# Shaping a minibinder against a Ronaldovirus helix-turn-helix protein

The target is a helix-turn-helix DNA binding domain protein from Ronaldovirus: MNIYELENNASAAIGNMDQDSLECVVVSRIWNNAMNVRWLVSKRNNRGGNKPSKYMIREAISVVQEGIRIFKASGEPWNSMLPKEVQDYARACIAEGREELAR

The starting design is a 94-residue minibinder: MKTEEERAKELRELYEELKAYAMSVAPDLSSNPAVSEASVRVVIKLALTAAPKEFIRAAMNGEESSDDFIDFVKSQIGQSLQFLERVERIAKKA

Here is the predicted structure of the unmutated complex.
């Protein structure tokens, strides 16, 4: 599954949640953090302007991982509430960031 | 025109504003019977994730100082403030 399909699946999973729930707000935060990794990689590969450092990418990855860890460590409902689609997308974003770090 | 030092100070002030807002929302969440202690911890930890703190530190130490970096960090703090605003609305609804 490519990253665009993973992104769409995660967006759909969030869209199926109660938009006024605390759970949706928190899951959406994880998704946004994952997208920030992709944004930083994109900025490094764009022509012109200053490029985000590899340090920024490394720290953005750490934020995604910490958010997932907090989710899973926090007891019910949080430890089982993070949709698989969001986790899959976050992993793909991290992988893209790690590929940029290796370059 | 702002110097790198002035921009880093601005980021520190914004981060302190974020921390203060998170601390002001925590009692509202804790007093809401529909919100567990675990949920309060999740919300506060996510609002204060290490990324904004580490990005501000990098700017203060001169490790990163470009306009693009500063704009990204401001955006991250803004996203955290918006997150807390949504959380606050939910806490007051219940």
């Amino acid at each position: 599954m490519n990253i665009y399909e993973l992104e769409n699946n995660a967006s759909a999973a969030i869209g199926n949640m109660d938009q006024d729930s605390l759970e949706c707000v928190v899951v959406s935060r994880i998704w946004n953090n994952a997208m920030n990794v992709r944004w930083l990689v994109s900025k490094r590969n764009n022509r012109g302007g200053n490029k985000p450092s590899k340090y920024m990418i490394r720290e953005a990855i750490s934020v995604v991982q910490e958010g997932i860890r907090i989710f899973k460590a926090s007891g019910e409902p949080w430890n089982s509430m993070l949709p698989k689609e969001v986790q899959d997308y976050a992993r793909a974003c991290i992988a893209e960031g790690r590929e940029e770090l290796a370059r | 025109m702002k110097t790198e030092e002035e921009r880093a100070k601005e980021l520190r002030e914004l981060y302190e504003e974020l921390k203060a807002y998170a601390m002001s929302v925590a009692p509202d969440l804790s007093s809401n019977p529909a919100v567990s202690e675990a949920s309060v911890r999740v919300v506060i930890k996510l609002a204060l994730t290490a990324a904004p703190k580490e990005f501000i530190r990098a700017a203060m130490n001169g490790e990163e100082s470009s306009d693009d970096f500063i704009d990204f960090v401001k955006s991250q703090i803004g996203q955290s403030l918006q997150f807390l605003e949504r959380v606050e609305r939910i806490a007051k609804k219940a």

The site is mostly helical. The target offers nonpolar surface at L22, V25 and V26, at I70, F71 and W78, and around Y55, M56 and V63, interspersed with its charged D20, R29, E59 and E66. The binder faces it mainly with helices 2, 3 and 4.

Every structure and effect on binding here is computationally predicted, not measured. Each candidate is made from, and compared with, the best design so far, called the parent sequence. Residues belong to the binder unless identified as the target's.

## 1. S39->I/I90->Y

S39, on helix 2, hydrogen-bonds to target W78 and rests against it. I90, on helix 4, touches target D20, L22 and V25. The predicted outcome for engagement of the target is a large loss. No reliable bound arrangement emerges. Isoleucine cannot replace serine's side-chain hydrogen bond, and tyrosine may be too bulky at 90, so either could be responsible.

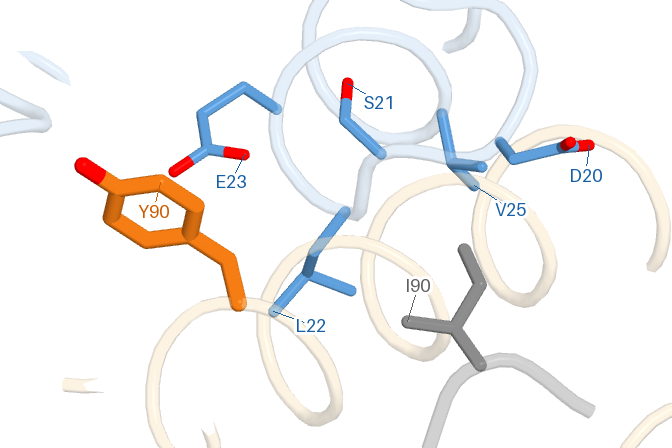
I90->Y overlaid on the parent's pose near target D20, L22 and V25, with the old side chain gray, the new one orange and target residues blue. Dashes in these pictures mark polar contacts in a single prediction; the description keeps to bonds found in a majority of the models.

## 2. K45->F/Q76->T

K45, on helix 2, lies against target I70, while Q76, on helix 4, hydrogen-bonds to target N36. With both substitutions in place, predicted binding falls sharply. The binder's placement becomes uncertain, leaving no contacts to interpret. A rigid ring may fit poorly where flexible lysine sits, and threonine is shorter and less helix-friendly than glutamine.

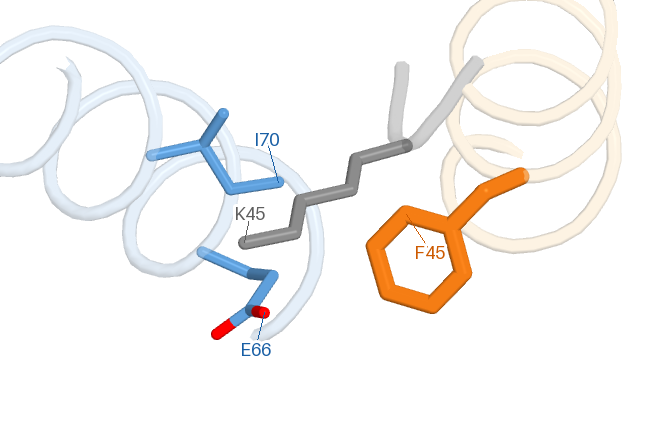
K45->F overlaid on the parent's pose beside target E66 and I70.

## 3. F55->M/F69->E/I90->V

F55, on helix 3, touches target E59. On helix 4, F69 meets target M56, and I90 meets target D20, L22 and V25. The variant's predicted affinity increases, and it becomes the parent sequence.

M55 spreads across target Y55, M56 and E59, E69 still touches target M56, and V90 adds target S21, although E64 loses its hydrogen bond to target S53. Flexible methionine may follow this surface better than a ring, but the three contributions cannot be separated.

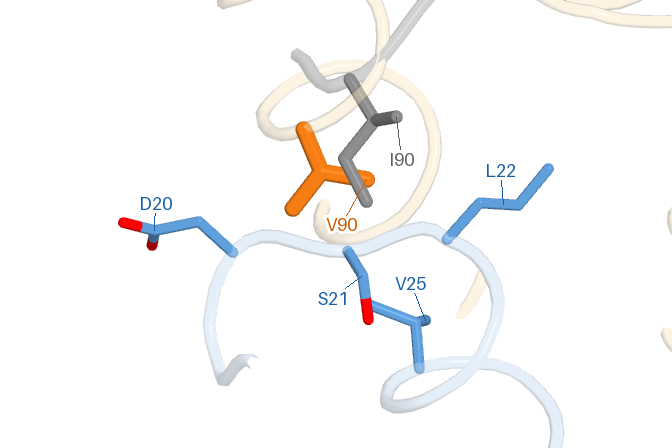
I90->V with target D20, S21, L22 and V25.

## 4. A50->Y/Q79->Y/R86->M

Loop residue A50 grazes target R29, N33 and V63. On helix 4, Q79 hydrogen-bonds to target R29 and N36, and R86 leans on target V25. The modelled outcome for engagement is a loss.

Both tyrosines press against target R29, which loses its hydrogen bonds with positions 79 and 80, and M86 scarcely reaches target V25. The two rings may crowd the target's arginine.

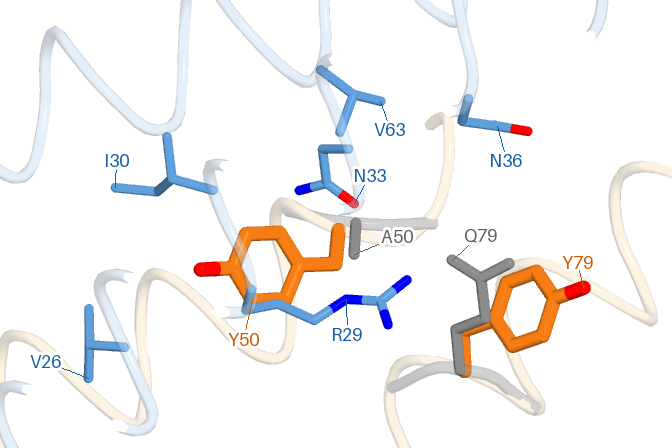
A50->Y/Q79->Y around target R29, N33 and N36.

## 5. M55->V/F83->H

M55 covers target Y55, M56 and E59, while F83, on helix 4, covers target V25, V26 and R29. With this pair in place, computed binding drops steeply. V55 retains only target M56, and H83 only target R29. Valine's short reach and histidine's polarity probably both sacrifice nonpolar packing.

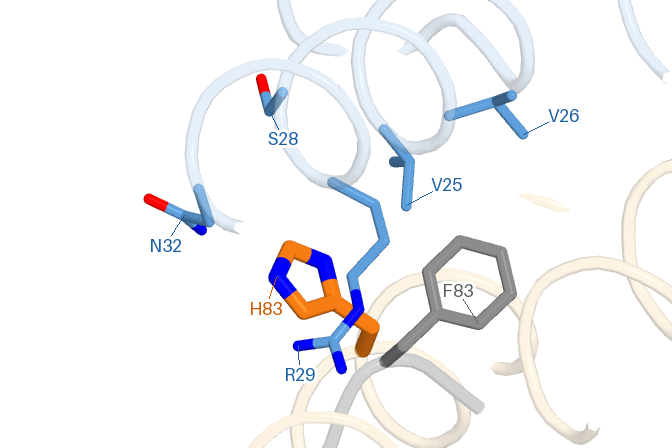
F83->H beside target V25, V26 and R29.

## 6. A38->W/V87->N/K93->R

A38, on helix 2, brushes target W78. On helix 4, V87 sits against target L22, and K93 forms a salt bridge with target D20. The variant's expected affinity decreases greatly, and no dependable complex is predicted. Arginine preserves the charge, so polar asparagine facing leucine, or tryptophan's bulk, seems the likelier cause.

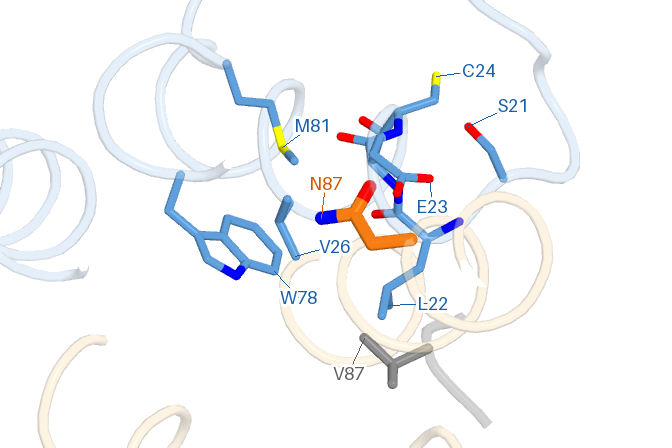
V87->N overlaid on the parent's pose near target L22, V26 and W78.

## 7. V42->I/T49->S

Both positions lie on helix 2, where V42 touches target W78 and T49 touches target E66 and I70. The predicted outcome is an improvement, and this candidate becomes the parent sequence.

I42 reaches target V26, I70, F71 and W78, while S49 makes only glancing contacts. Isoleucine's extra carbon plausibly fills this hydrophobic patch better, even though V43 and L46 give up some packing. The smaller residue at 49 may also contribute.

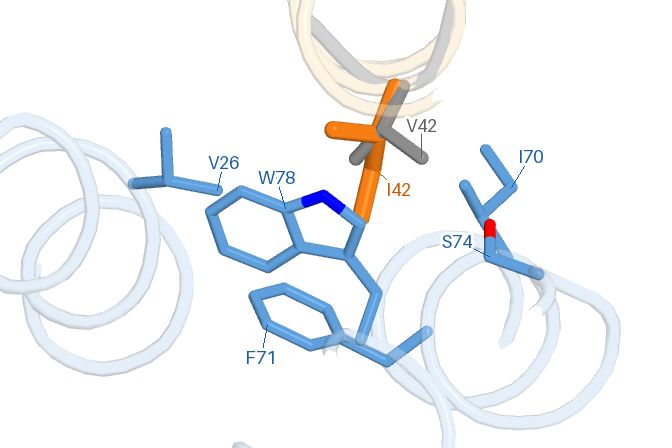
V42->I among target V26, I70, F71 and W78.

## 8. A51->T/Q79->G

Loop residue A51 has no consistent target contact, and Q79 hydrogen-bonds to target N36. With these substitutions in place, modelled binding rises, and both are carried into the parent sequence.

T51 only skims target V63, and G79 makes a backbone hydrogen bond to target R29. Nearby, P52 gains contact with target V63, E54 with target Y55, and M55 a backbone hydrogen bond to target E59. The benefit may be indirect, through a resettling of the loop and helix 3.

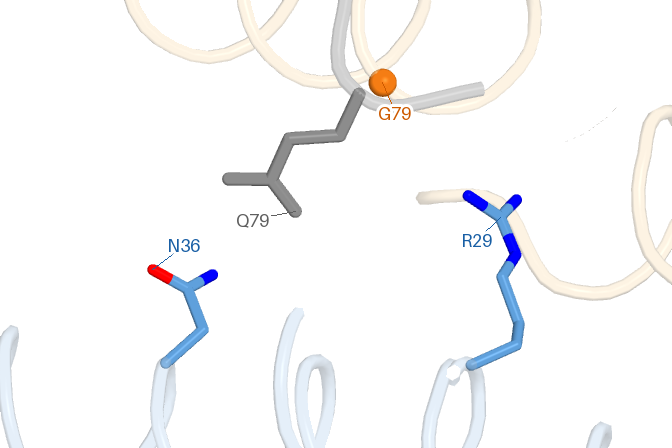
Q79->G beside target R29 and N36.

## 9. I42->L/V43->I/K45->D

Along helix 2, I42 meets target I70, F71 and W78, V43 grazes target L22 and V26, and K45 touches target I70. Predicted affinity is roughly maintained, and the parent sequence stays.

L42 covers the same patch plus target V26, I43 meets target L22, and D45 still touches target I70. The conservative swaps apparently preserve the packing, and a positive charge at 45 seems dispensable here.

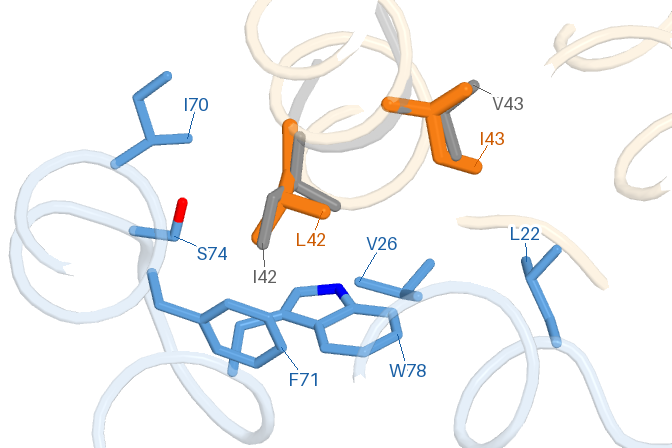
I42->L/V43->I with target L22, V26, I70, F71 and W78.

## 10. A50->K/E54->R

A50 lightly touches several target residues, including E66. E54, on helix 3, rests on target Y55 and makes a backbone hydrogen bond to target E59. The computed outcome for engagement is a large loss.

K50 engages target E66, and R54 forms a salt bridge with target E59 and a hydrogen bond to target S62. However, P52 leaves target E59 and V63, and M55 loses its backbone hydrogen bond. The new pairings may come at the expense of the existing fit.

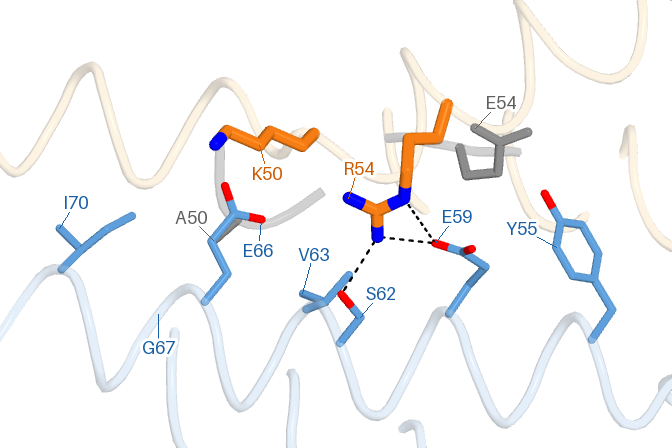
A50->K/E54->R near target Y55, E59, S62 and E66.

## 11. L29->M/A38->T/E54->R

L29, on helix 1, has no lasting target contact, A38 brushes target E76 and W78, and E54 meets target Y55 and E59. With all three substitutions in place, predicted binding falls a long way.

M29 reaches target L22, T38 stays peripheral, and R54 pairs with target E59. Meanwhile I42 loses target I70 and F71, and P52 loses target V63. The lost packing probably outweighs the salt bridge.

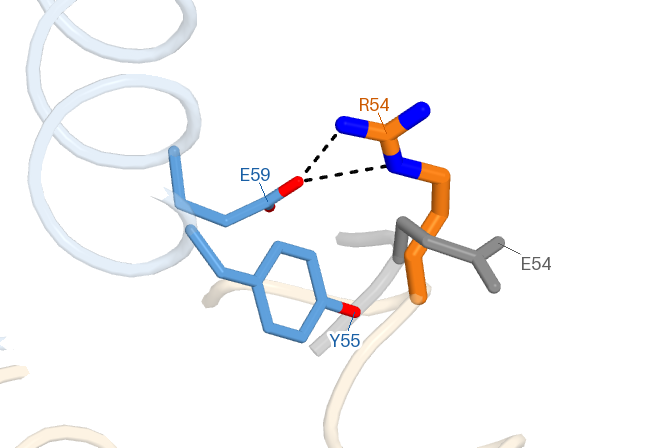
E54->R beside target Y55 and E59.

## 12. A50->K/E54->R/E63->P

A50 sits lightly against the site, E54 meets target Y55 and E59, and loop residue E63 has no regular target partner. The variant's modelled affinity decreases greatly.

K50 hardly reaches target E66, P63 remains unengaged, and R54 again pairs with target E59. P52 loses its packing and L46 leaves target G67, suggesting another disturbed fit that proline does not repair.

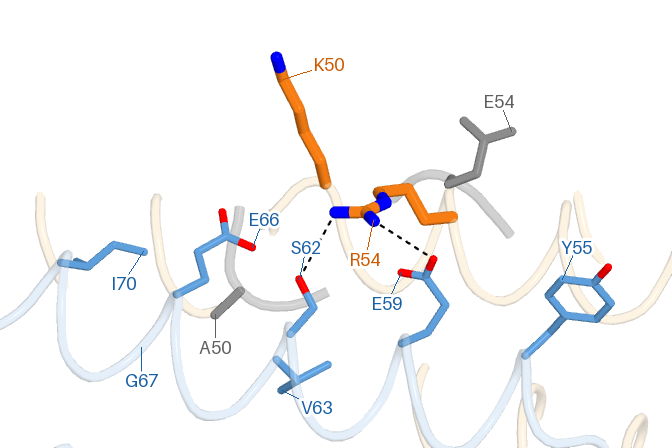
A50->K/E54->R with target E59, V63, E66 and G67.

## 13. E54->Y/F83->W

E54 contacts target Y55 and E59, and F83 lies across target V25, V26 and R29. The predicted outcome of this pair is a large loss.

W83 keeps those partners and adds a hydrogen bond to the backbone of target V25, while Y54 rests on target E59. Yet M55 and G79 lose their backbone hydrogen bonds, and P52 leaves target V63. Either larger side chain may push its neighbours out of position.

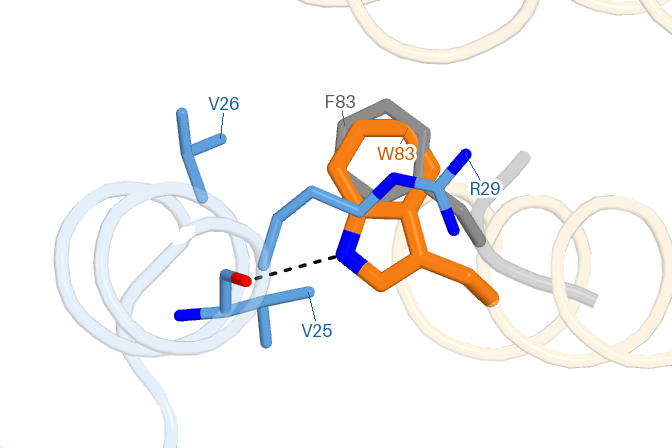
F83->W against target V25, V26 and R29.

## 14. A50->K/E54->R/A58->K

A50 grazes target E66 and its surroundings, E54 meets target Y55 and E59, and A58, on helix 3, brushes target Y55. With these substitutions in place, expected binding falls.

K50 engages target E66, R54 bonds to target E59 and S62, and K58 lies against target Y55. That last contact may explain why the loss is milder than in candidate 10, but P52 still loses its packing.

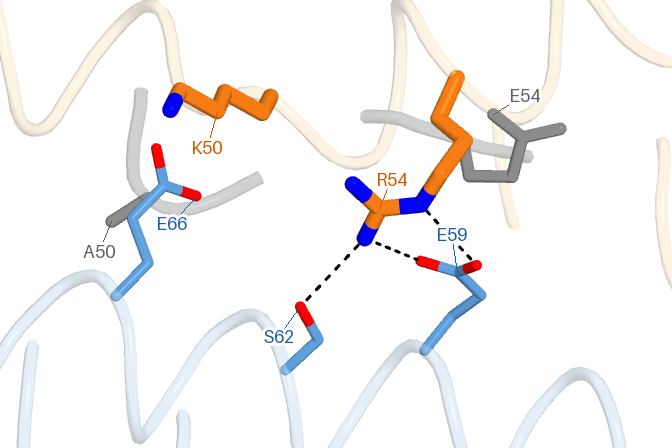
A50->K/E54->R near target E59, S62 and E66, with the parent overlaid on the candidate's pose.

## 15. E37->P/A59->V

Neither E37, on helix 2, nor A59, on helix 3, consistently touches the target. The variant's predicted affinity is about the same, and the parent sequence is kept. Both new residues stay clear of the target, which probably explains the tolerance, although F72 picks up target A60.

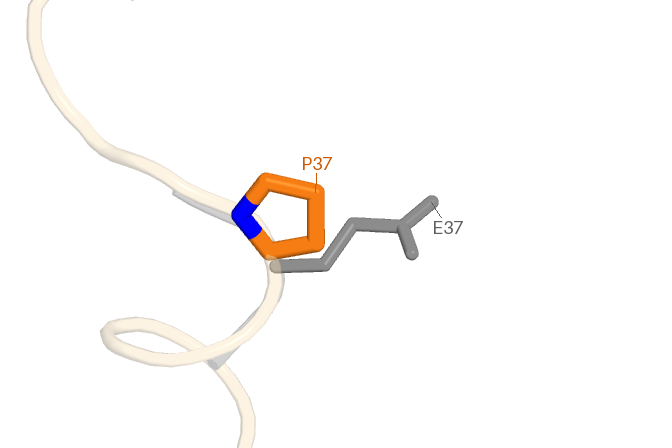
E37->P, with no target residue close enough to draw.

## 16. A50->E/E54->R/D68->E

A50 skims the site near target E66, and E54 meets target Y55 and E59. D68, on helix 4, touches and hydrogen-bonds to target N50. The modelled outcome for engagement is a loss.

E50 makes a backbone hydrogen bond to target E66, R54 pairs with target E59, and E68 touches target N50 without the hydrogen bond. P52 loses its packing with either charge at 50, which casts suspicion on the shared R54 or on added bulk at 50.

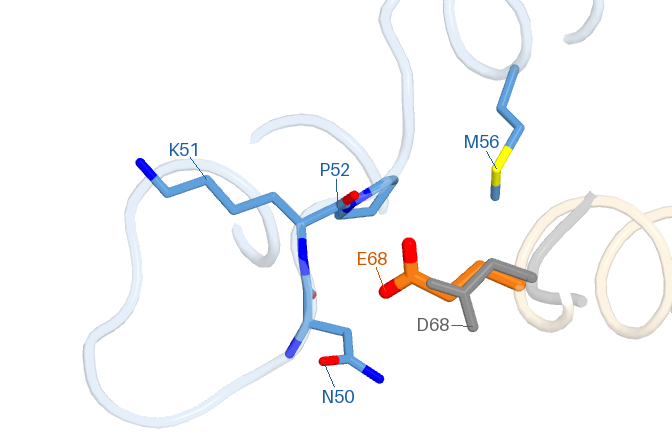
D68->E near target N50, K51, P52 and M56.

## 17. L29->M/M60->T

Neither L29 nor M60, on helix 3, has a steady target partner. With both replaced, computed binding stays about level, and the parent sequence is unchanged. M29 reaches target L22 without evident benefit, and T60 stays out of contact. L29->M therefore seems an unlikely cause of the loss in candidate 11.

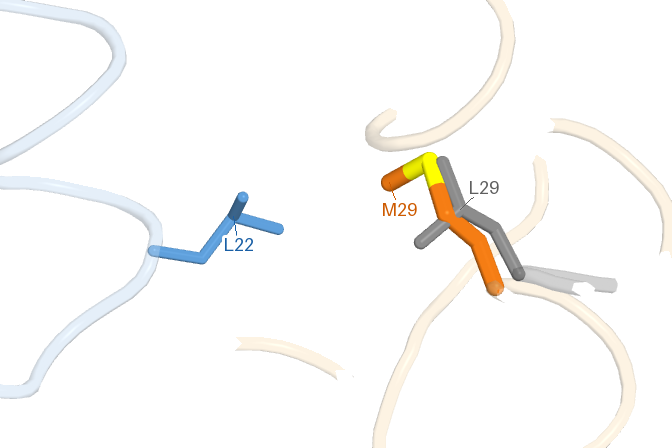
L29->M beside target L22.

## 18. S39->G/E54->R

S39 hydrogen-bonds to target W78, and E54 contacts target Y55 and E59. The variant's predicted affinity decreases sharply.

G39 keeps only a faint contact with target W78. R54 forms its salt bridge with target E59, while M55 loses its backbone hydrogen bond there. Removing serine's hydroxyl probably hurts, but R54 could account for the loss too.

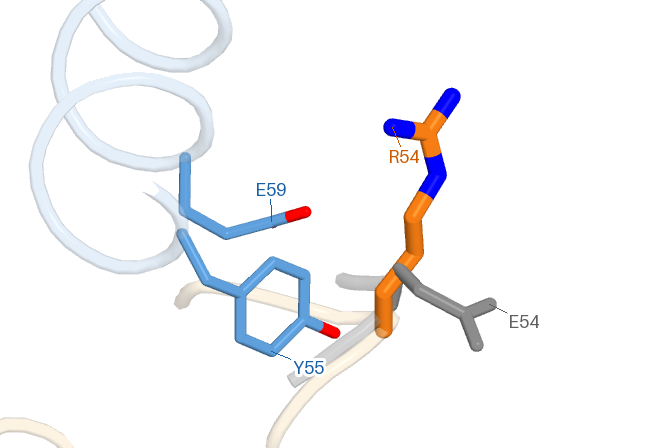
E54->R with target Y55 and E59.

## 19. I42->D/V43->S/E69->V

I42 nestles against target I70, F71 and W78, and V43 grazes target L22 and V26. E69 hydrogen-bonds to target S53 and touches target M56. With this trio in place, predicted binding falls steeply.

No trustworthy placement is found. Burying aspartate in a hydrophobic patch is probably costly, and valine's side chain cannot hydrogen-bond to target S53.

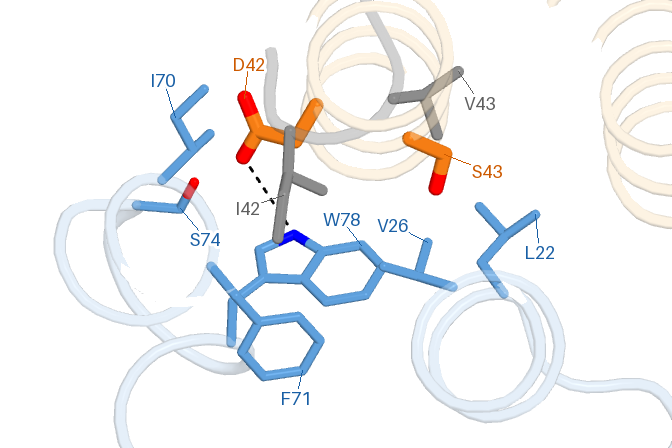
I42->D/V43->S overlaid on the parent's pose near target L22, I70, F71 and W78.

## What the predictions favor

The best design is candidate 8, which carries V42->I/T49->S/A51->T/F55->M/F69->E/Q79->G/I90->V and is predicted to bind far better than the start, with a confidently modelled interface.

Its sequence is: MKTEEERAKELRELYEELKAYAMSVAPDLSSNPAVSEASVRIVIKLALSATPKEMIRAAMNGEESSDDEIDFVKSQIGGSLQFLERVERVAKKA

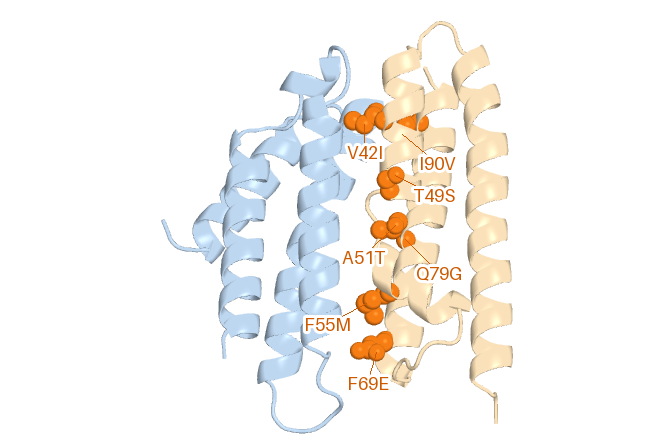
The final complex, with the target pale blue, the binder pale orange and side chains that differ from the start as orange spheres.

The predictions favor well-fitted nonpolar side chains across this site. Isoleucine or leucine at 42 suits target I70, F71 and W78. Flexible M55 spans target Y55, M56 and E59, supported by P52 on target V63 and F72 on target L40 and M56. F83, V87 and V90 cover the patch formed by target L22, V25 and V26.

Around this packing, the favored design keeps hydrogen bonds from S39 to target W78, D68 to target N50, E69 to target S53, and G79 and S80 to target R29, plus the salt bridge from K93 to target D20. It also keeps positions 50 and 79 small.

Because substitutions come in groups, individual preferences remain inferences. The predictions argue against polar residues at 42, 83 and 87, and against large rings at 50, 79 and 90. They also favor keeping E54: every candidate with arginine there gains a salt bridge to target E59, yet gives up existing contacts and is predicted to bind less well.